# Substitutions in a minibinder against a bacterial protein

The target is a bacterial phosphatidic acid phosphatase type 2/haloperoxidase domain-containing protein.

Target sequence: METLLDYDRSLFYFLNAVFTNPVFDAVMPFVTDKANFLEIILLSWFAIFTLTGVKGRKTALILLVIVLISDQTTNLLKELFHRIRPCTALSDVRLLVGCGDSYSFPSNHATNIFATMLYLSYKYRMLSPLFIAIALTVAYSRVYVGVHYPLDITGGAVLGAGISFVAVTAERKLLPEQKMRGTD

Starting binder: DHEEMKLAFVIFLLIQIPKNRWEMRETRRELREARERGADEDEIERLENHLKDLEDADRMMIMMVFITLA

Backbone model:
Amino acid sequence: METLLDYDRSLFYFLNAVFTNPVFDAVMPFVTDKANFLEIILLSWFAIFTLTGVKGRKTALILLVIVLISDQTTNLLKELFHRIRPCTALSDVRLLVGCGDSYSFPSNHATNIFATMLYLSYKYRMLSPLFIAIALTVAYSRVYVGVHYPLDITGGAVLGAGISFVAVTAERKLLPEQKMRGTD
Amino acid sequence: DHEEMKLAFVIFLLIQIPKNRWEMRETRRELREARERGADEDEIERLENHLKDLEDADRMMIMMVFITLA
Repeated sequence: METLLDYDRSLFYFLNAVFTNPVFDAVMPFVTDKANFLEIILLSWFAIFTLTGVKGRKTALILLVIVLISDQTTNLLKELFHRIRPCTALSDVRLLVGCGDSYSFPSNHATNIFATMLYLSYKYRMLSPLFIAIALTVAYSRVYVGVHYPLDITGGAVLGAGISFVAVTAERKLLPEQKMRGTD
Repeated sequence: DHEEMKLAFVIFLLIQIPKNRWEMRETRRELREARERGADEDEIERLENHLKDLEDADRMMIMMVFITLA
């Protein structure tokens, strides 16, 4: 355990304070703030709901359930682990955004973005590279701006993948979609 | 802001539920007519799957209204 946490802090320092550049300093605070993308997120959700048929209605509604479960699960785990954020626990952090008051592990941003983007990757396979790139970029931004450790991001990604997997499995069992045989 | 977004979402769903139920009735009619004329198994299956998708969406929208108002 001590060795893992030492590597985690060392990787945090490298990504936050060493592997930096002026472009990332400008871009990462923008990328990490979901308020900057609220309109795009809402428009995308409504587009999926209204423009892609009844299967899109189901997809859009499942995305909302995924986010609700992701937030609830993340908040529960934060209260179990009580990990203190780097911006609070360490004195030499490059902090590019507000620190926040919640516990560090697991990252809400990482869990939410991986759960939703991996589910969308399952539903819209041709766009998988875009969805995975979005998830990786948002997750990376949390370490870069100084508010999460890499392990918080990894834990969030694993949790988000698990939530996505459960949602896909539950969808297949409870809300099955018929697939035309031989169309692929 | 938060309460306004919740209200807007509920109103959106209350508009979408009747539209989805109209599609359900229309699909049920189409399915009956296809069965009566002896349509092939592929057409029947497509209609049955479409109806099931609409029924799933109906249940999910009702659940989301309940969740939002709780």

All structures and binding outcomes here are computed predictions, and none has been measured.

## Contacts along both binder helices

What does p.Asp56Asn do, given that binder Asp56 forms a salt bridge with target Lys58 and rests against target Leu175?

Predicted binding is about the same, so the starting design remains the parent, the best design so far. The binder adopts a different pose, with Asn56 hydrogen-bonding to the backbone of target Phe81, so this mutant says little about the salt bridge's value.

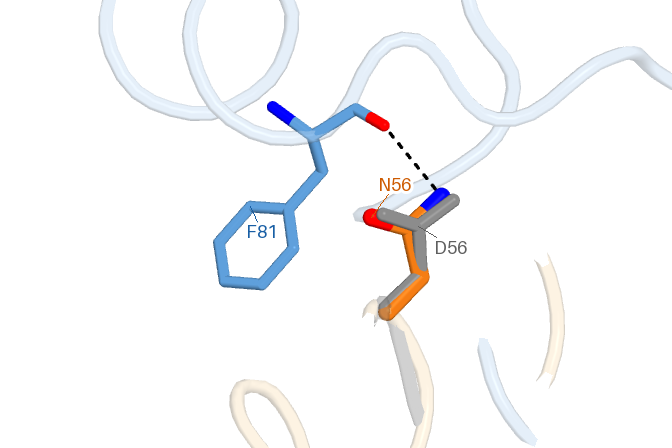
Close-up of p.Asp56Asn by target Phe81, with the parent laid onto the new pose, the old side chain gray, the new orange and the target blue. Only one of the repeated predictions is pictured each time, with dashes for its possible hydrogen bonds; the discussion ignores those that don't recur across predictions.

How does the parent respond to p.Phe9Glu and p.Asn49Asp, where binder Phe9 lies against target Trp45 and Leu64, and binder Asn49 against target Gln178?

This mutant is predicted to bind more weakly and has no reliable pose. A charged glutamate probably suits that hydrophobic patch poorly, though either substitution could be responsible.

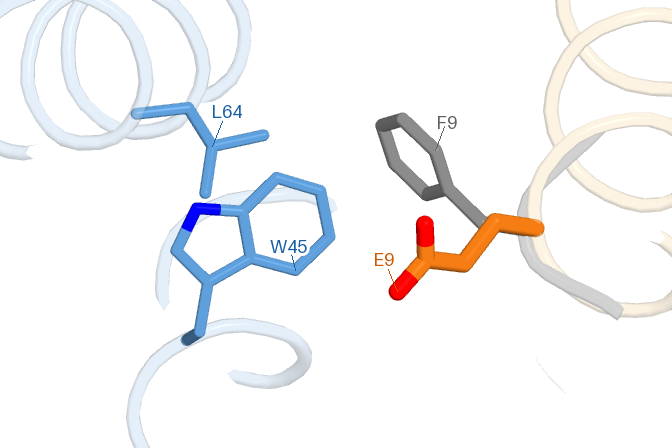
Target Trp45 and Leu64 around p.Phe9Glu, overlaid on the parent's pose.

What about p.Phe9Leu, p.Glu23Ser, p.Lys52Asn and p.Asp53Glu together? Besides binder Phe9, these replace Glu23, paired with target Arg57; binder Lys52, against target Pro176; and binder Asp53, which touches target Val54 and pairs with target Lys58.

The combination is predicted to bind far more weakly, and its placement is uncertain. Shrinking an aromatic contact while disturbing salt bridges may explain the loss.

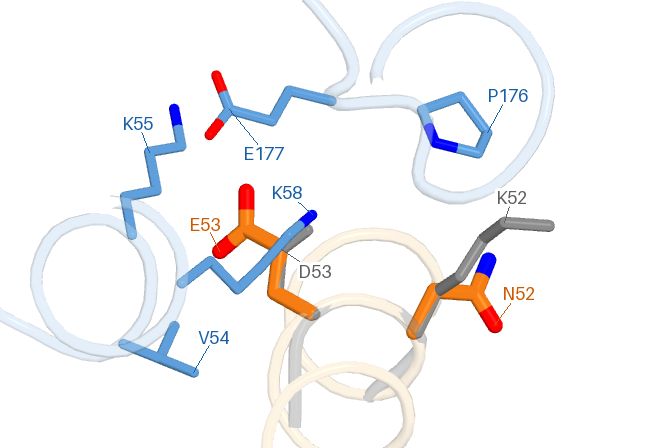
Substitutions p.Asp53Glu and p.Lys52Asn near target Val54, Lys58 and Pro176, on the parent's pose.

What follows from p.Lys52Arg, p.Asp53Glu, p.Asp56Ile and p.Ile67Lys? The first three sites cover target Val54, Lys58, Leu175 and Pro176, while binder Ile67 grazes target Leu68.

Far weaker binding is predicted, with no dependable pose. Removing one acid and lengthening another plausibly spoils the fit around target Lys58, but neither change is isolated.

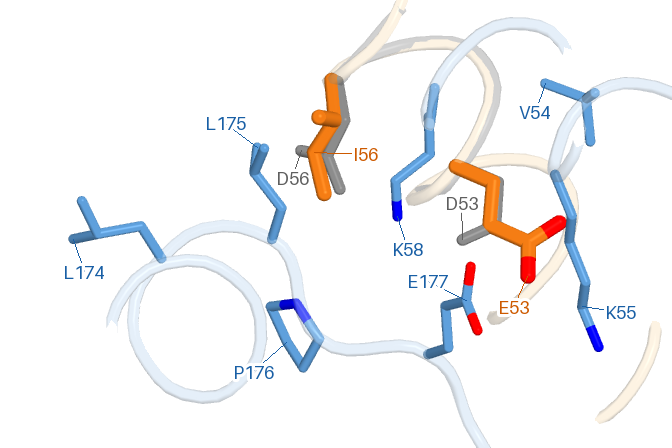
Substitutions p.Asp53Glu and p.Asp56Ile near target Val54, Lys58 and Leu175, on the parent's pose.

How do p.Gln16Met and p.Asp56Ser fare, replacing a glutamine that meets target Phe49 and an aspartate paired with target Lys58?

The pair is predicted to bind more weakly. Serine cannot keep the salt bridge, but p.Asp56Asn also removes that charge at no evident cost, and without a trustworthy pose the cause stays open.

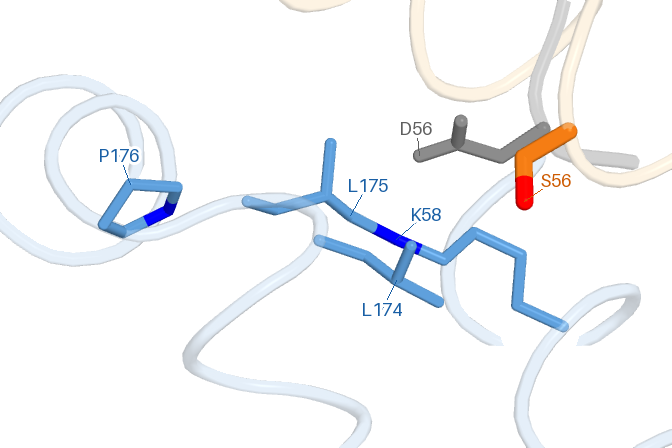
Substitution p.Asp56Ser beside target Lys58 and Leu175.

What happens with p.Glu45Arg alone, when binder Glu45 only brushes target Gln178?

The mutant is predicted to bind far more weakly and cannot be placed with confidence. So light a contact does not explain this, although repulsion from target Lys179 or Arg181 is possible.

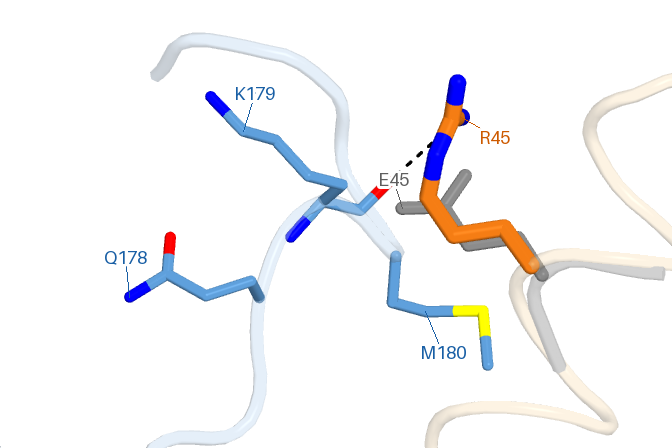
Substitution p.Glu45Arg beside target Gln178, Lys179 and Met180.

## Around target Arg57, Lys58 and the C-terminal loop

What does p.Ala57Leu do, where the binder's small alanine just reaches target Val54, Arg57, Lys58 and Leu61?

This mutant is predicted to bind far more tightly and becomes the parent. Binder Leu57 nestles against target Arg57 and Lys58, probably filling spare room along their hydrocarbon stems: even charged residues offer nonpolar surface. Binder Asp53 gains a salt bridge to target Lys55, and binder Met60 now meets target Lys58. In exchange, binder Asn20 loses its hydrogen bond to target Arg57, and binder Asp56 and Met61 stop packing against target Lys58 and Leu61, respectively.

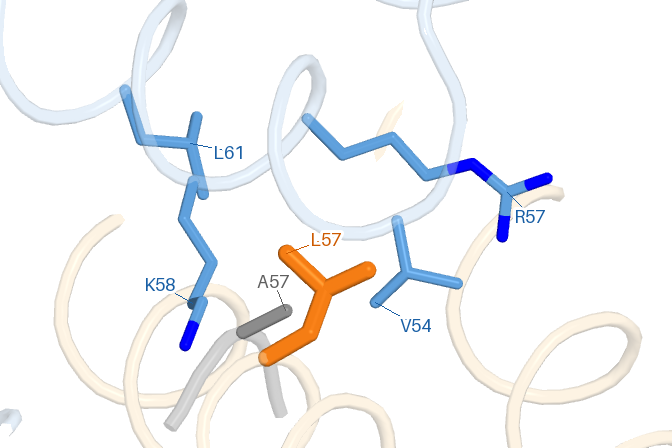
Substitution p.Ala57Leu among target Val54, Arg57, Lys58 and Leu61.

How does the charge reversal p.Lys52Asp play out, with binder Lys52 now skimming target Pro176 and Gln178?

It is predicted to bind more weakly than the new parent. Binder Asp52 makes no lasting contact, perhaps because it is too short to reach the loop or is repelled by target Glu177.

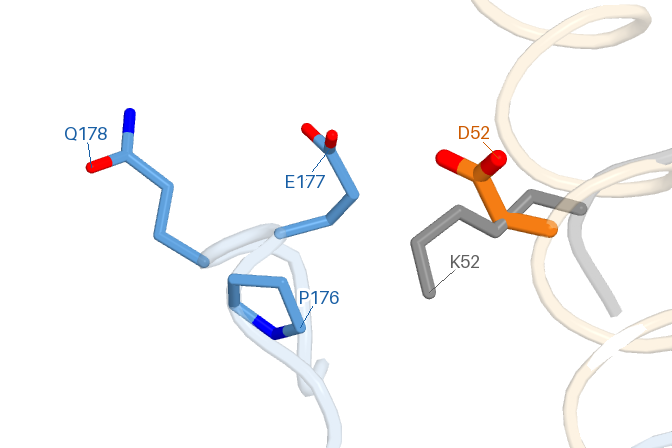
Substitution p.Lys52Asp beside target Pro176, Glu177 and Gln178.

What comes of p.Leu14Gln with p.Asp56Glu? Binder Leu14 has no regular target partner, while binder Asp56 still pairs with target Lys58 and touches target Leu175.

Weaker binding is predicted. Binder Glu56 keeps both interactions and binder Gln14 adds none, so the contacts do not account for the decline.

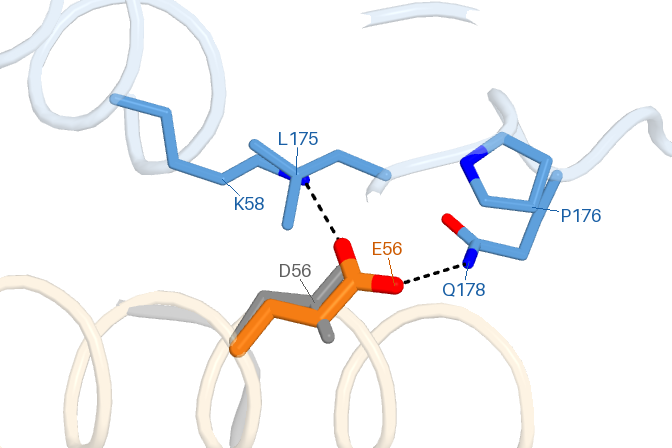
Substitution p.Asp56Glu with target Lys58, Leu175, Pro176 and Gln178.

And if p.Asp56Glu instead accompanies p.Ile15Thr, p.Glu45Met and p.His50Tyr? Binder Ile15 makes no consistent contact, binder Glu45 grazes target Lys179 and Met180, and binder His50 grazes target Val54.

This mutant is predicted to bind more tightly, and all four substitutions carry forward. Binder Met45 lies against target Met180 and Arg181, and binder Tyr50 against target Val54. In the binder, Glu56 keeps the aspartate's partners and Thr15 has none. Binder Asn49 gains a hydrogen bond to the backbone of target Lys179, while binder Glu23 loses its bridge to target Arg57. Fuller packing at positions 45 and 50 may help, but the credit cannot be divided.

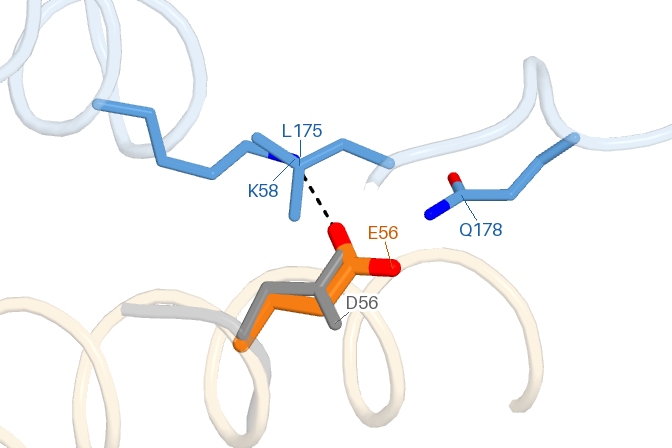
Substitution p.Asp56Glu with target Lys58, Leu175 and Gln178.

What do p.Gln16Tyr and p.Pro18Ala change, when binder Gln16 rests on target Phe49 and binder Pro18 has no stable partner?

The result is predicted to bind more tightly and becomes the parent. Binder Tyr16 spans target Phe49 and Arg57, binder Ala18 stays uninvolved, and binder Lys19 now sits near the like-charged target Arg57. An aromatic ring may suit both target residues, and removing proline may steady the helix; either could contribute.

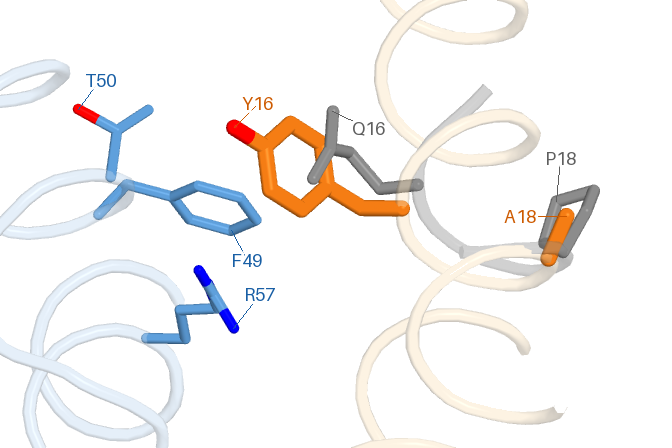
Substitutions p.Gln16Tyr and p.Pro18Ala with target Phe49, Thr50 and Arg57.

## The interface core and its margins

What is the effect of p.Arg46Ser, p.Glu56His, p.Met60Asp and p.Met64Trp? Binder Arg46 has no lasting contact, and binder Glu56 engages target Lys58 and Leu175. Binder Met60 sits among target Lys58, Leu61, Ile62 and Leu175, and binder Met64 against target Leu61 and Leu64.

The mutant is predicted to bind far more weakly, with no reliable pose. Possible causes include a charge buried among hydrophobic residues, a lost salt bridge and crowding by tryptophan.

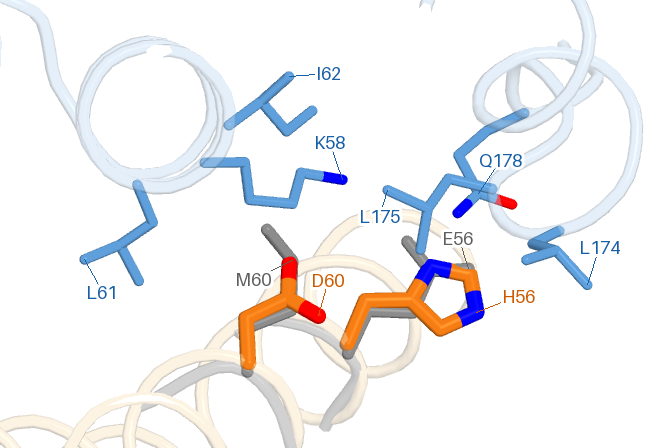
Substitutions p.Met60Asp and p.Glu56His near target Lys58, Leu61, Ile62 and Leu175, on the parent's pose.

What about p.Lys19Leu and p.Arg59Met, replacing the lysine near target Arg57 and an arginine without a target partner?

Predicted binding is essentially unchanged, and the parent stays. Neither new residue holds a contact, suggesting that the neighboring positive charges cost little.

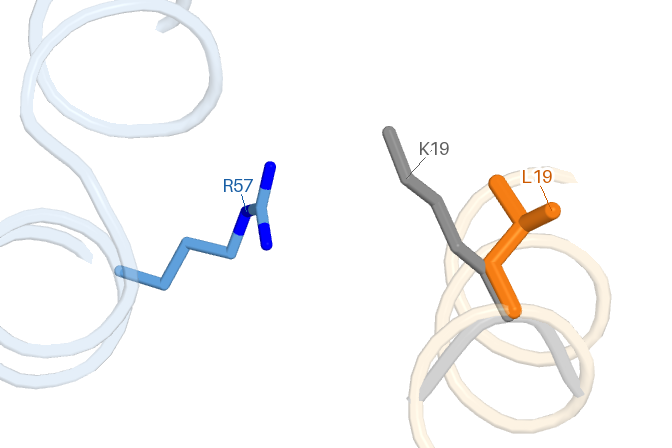
Substitution p.Lys19Leu near target Arg57.

How does p.Ile11Arg fare, at a binder position with no persistent target contact?

It is predicted to bind about as tightly and is not kept. The arginine likewise finds no partner, which probably explains the tolerance.

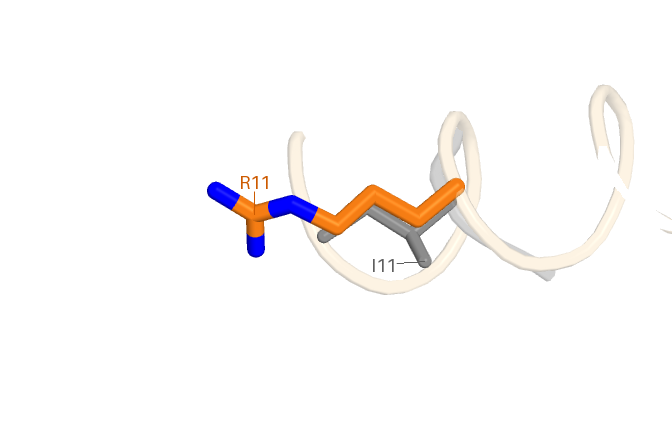
Substitution p.Ile11Arg, with no target residue close enough to draw.

What does p.Glu30Gln do, when binder Glu30 also lacks a target partner?

The prediction hardly moves, and the parent is retained. The glutamine remains clear of the target, so this charge appears dispensable.

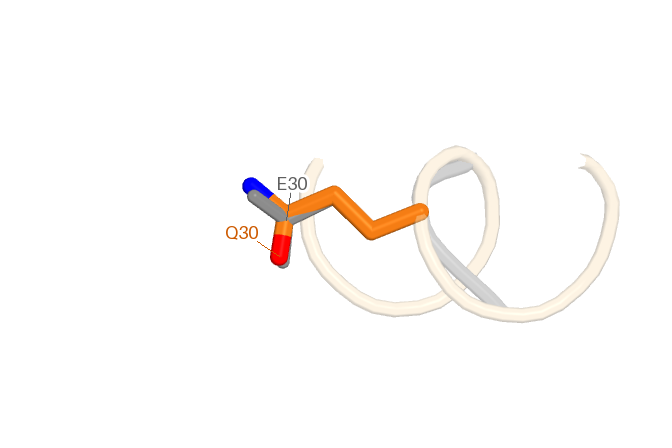
Substitution p.Glu30Gln, with no target residue nearby.

What results from p.Asp42Tyr, p.Asn49His, p.Asp53Asn and p.Leu57Glu? Binder Asp42 pairs with target Arg181, and binder Asn49 holds target Gln178 and Lys179. Binder Asp53 links target Lys55, Lys58 and Gln178, while binder Leu57 lies against target Val54, Arg57 and Lys58.

This mutant is predicted to bind far more weakly, and its pose is unresolved. Losing salt bridges along with the leucine's packing probably outweighs any attraction between the new glutamate and its basic neighbors.

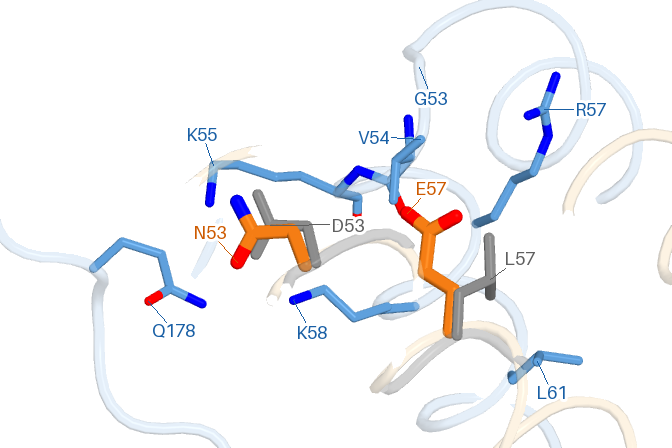
Substitutions p.Leu57Glu and p.Asp53Asn near target Val54, Lys55, Arg57 and Lys58, on the parent's pose.

How does the binder respond to p.Trp22Lys, when its tryptophan has no sustained target contact?

Predicted binding stays level, and the parent stands. The lysine makes no regular contact either, so this position probably contributes little.

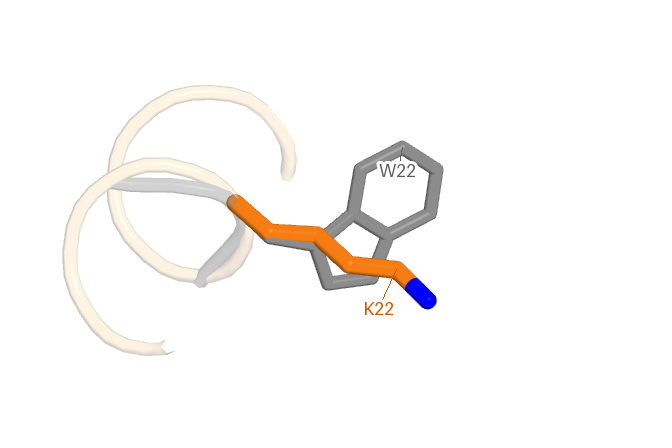
Substitution p.Trp22Lys, with no target residue in range.

## The interface as a whole

The best design carries p.Ile15Thr, p.Gln16Tyr, p.Pro18Ala, p.Glu45Met, p.His50Tyr, p.Asp56Glu and p.Ala57Leu. It has a confidently modelled interface and is predicted to bind far more tightly than the start.

Its sequence: DHEEMKLAFVIFLLTYIAKNRWEMRETRRELREARERGADEDEIMRLENYLKDLEELDRMMIMMVFITLA

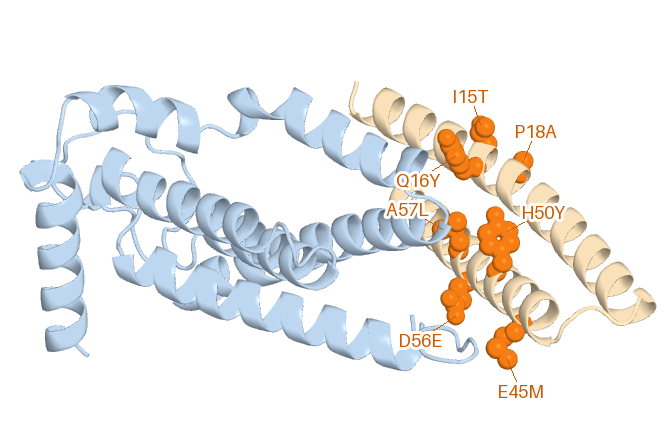
The final complex, with the target pale blue, the binder pale orange and the substituted side chains as orange spheres.

The predictions favor hydrophobic packing bordered by acids. The clearest preference is leucine at binder position 57, against target Val54, Arg57 and Lys58. Binder Met60 and Met64 continue that surface across target Leu61, while the binder's aromatic Phe9, Phe12 and Tyr16 cover target Trp45, Phe46 and Phe49. Acids at binder positions 42, 53 and 56 complement target Arg181, Lys55 and Lys58. Binder Tyr50 and Leu54 meet target Val54, and binder Met45, Asn49 and Lys52 hold the target's C-terminal loop. Most of these preferences rest on modelled contacts or grouped substitutions.

The predictions disfavor arginine at binder position 45, aspartate at 52, and combinations that put acids into the hydrophobic sites 9, 57 or 60. The changes tried at binder positions 11, 19, 22, 30 and 59 make little predicted difference.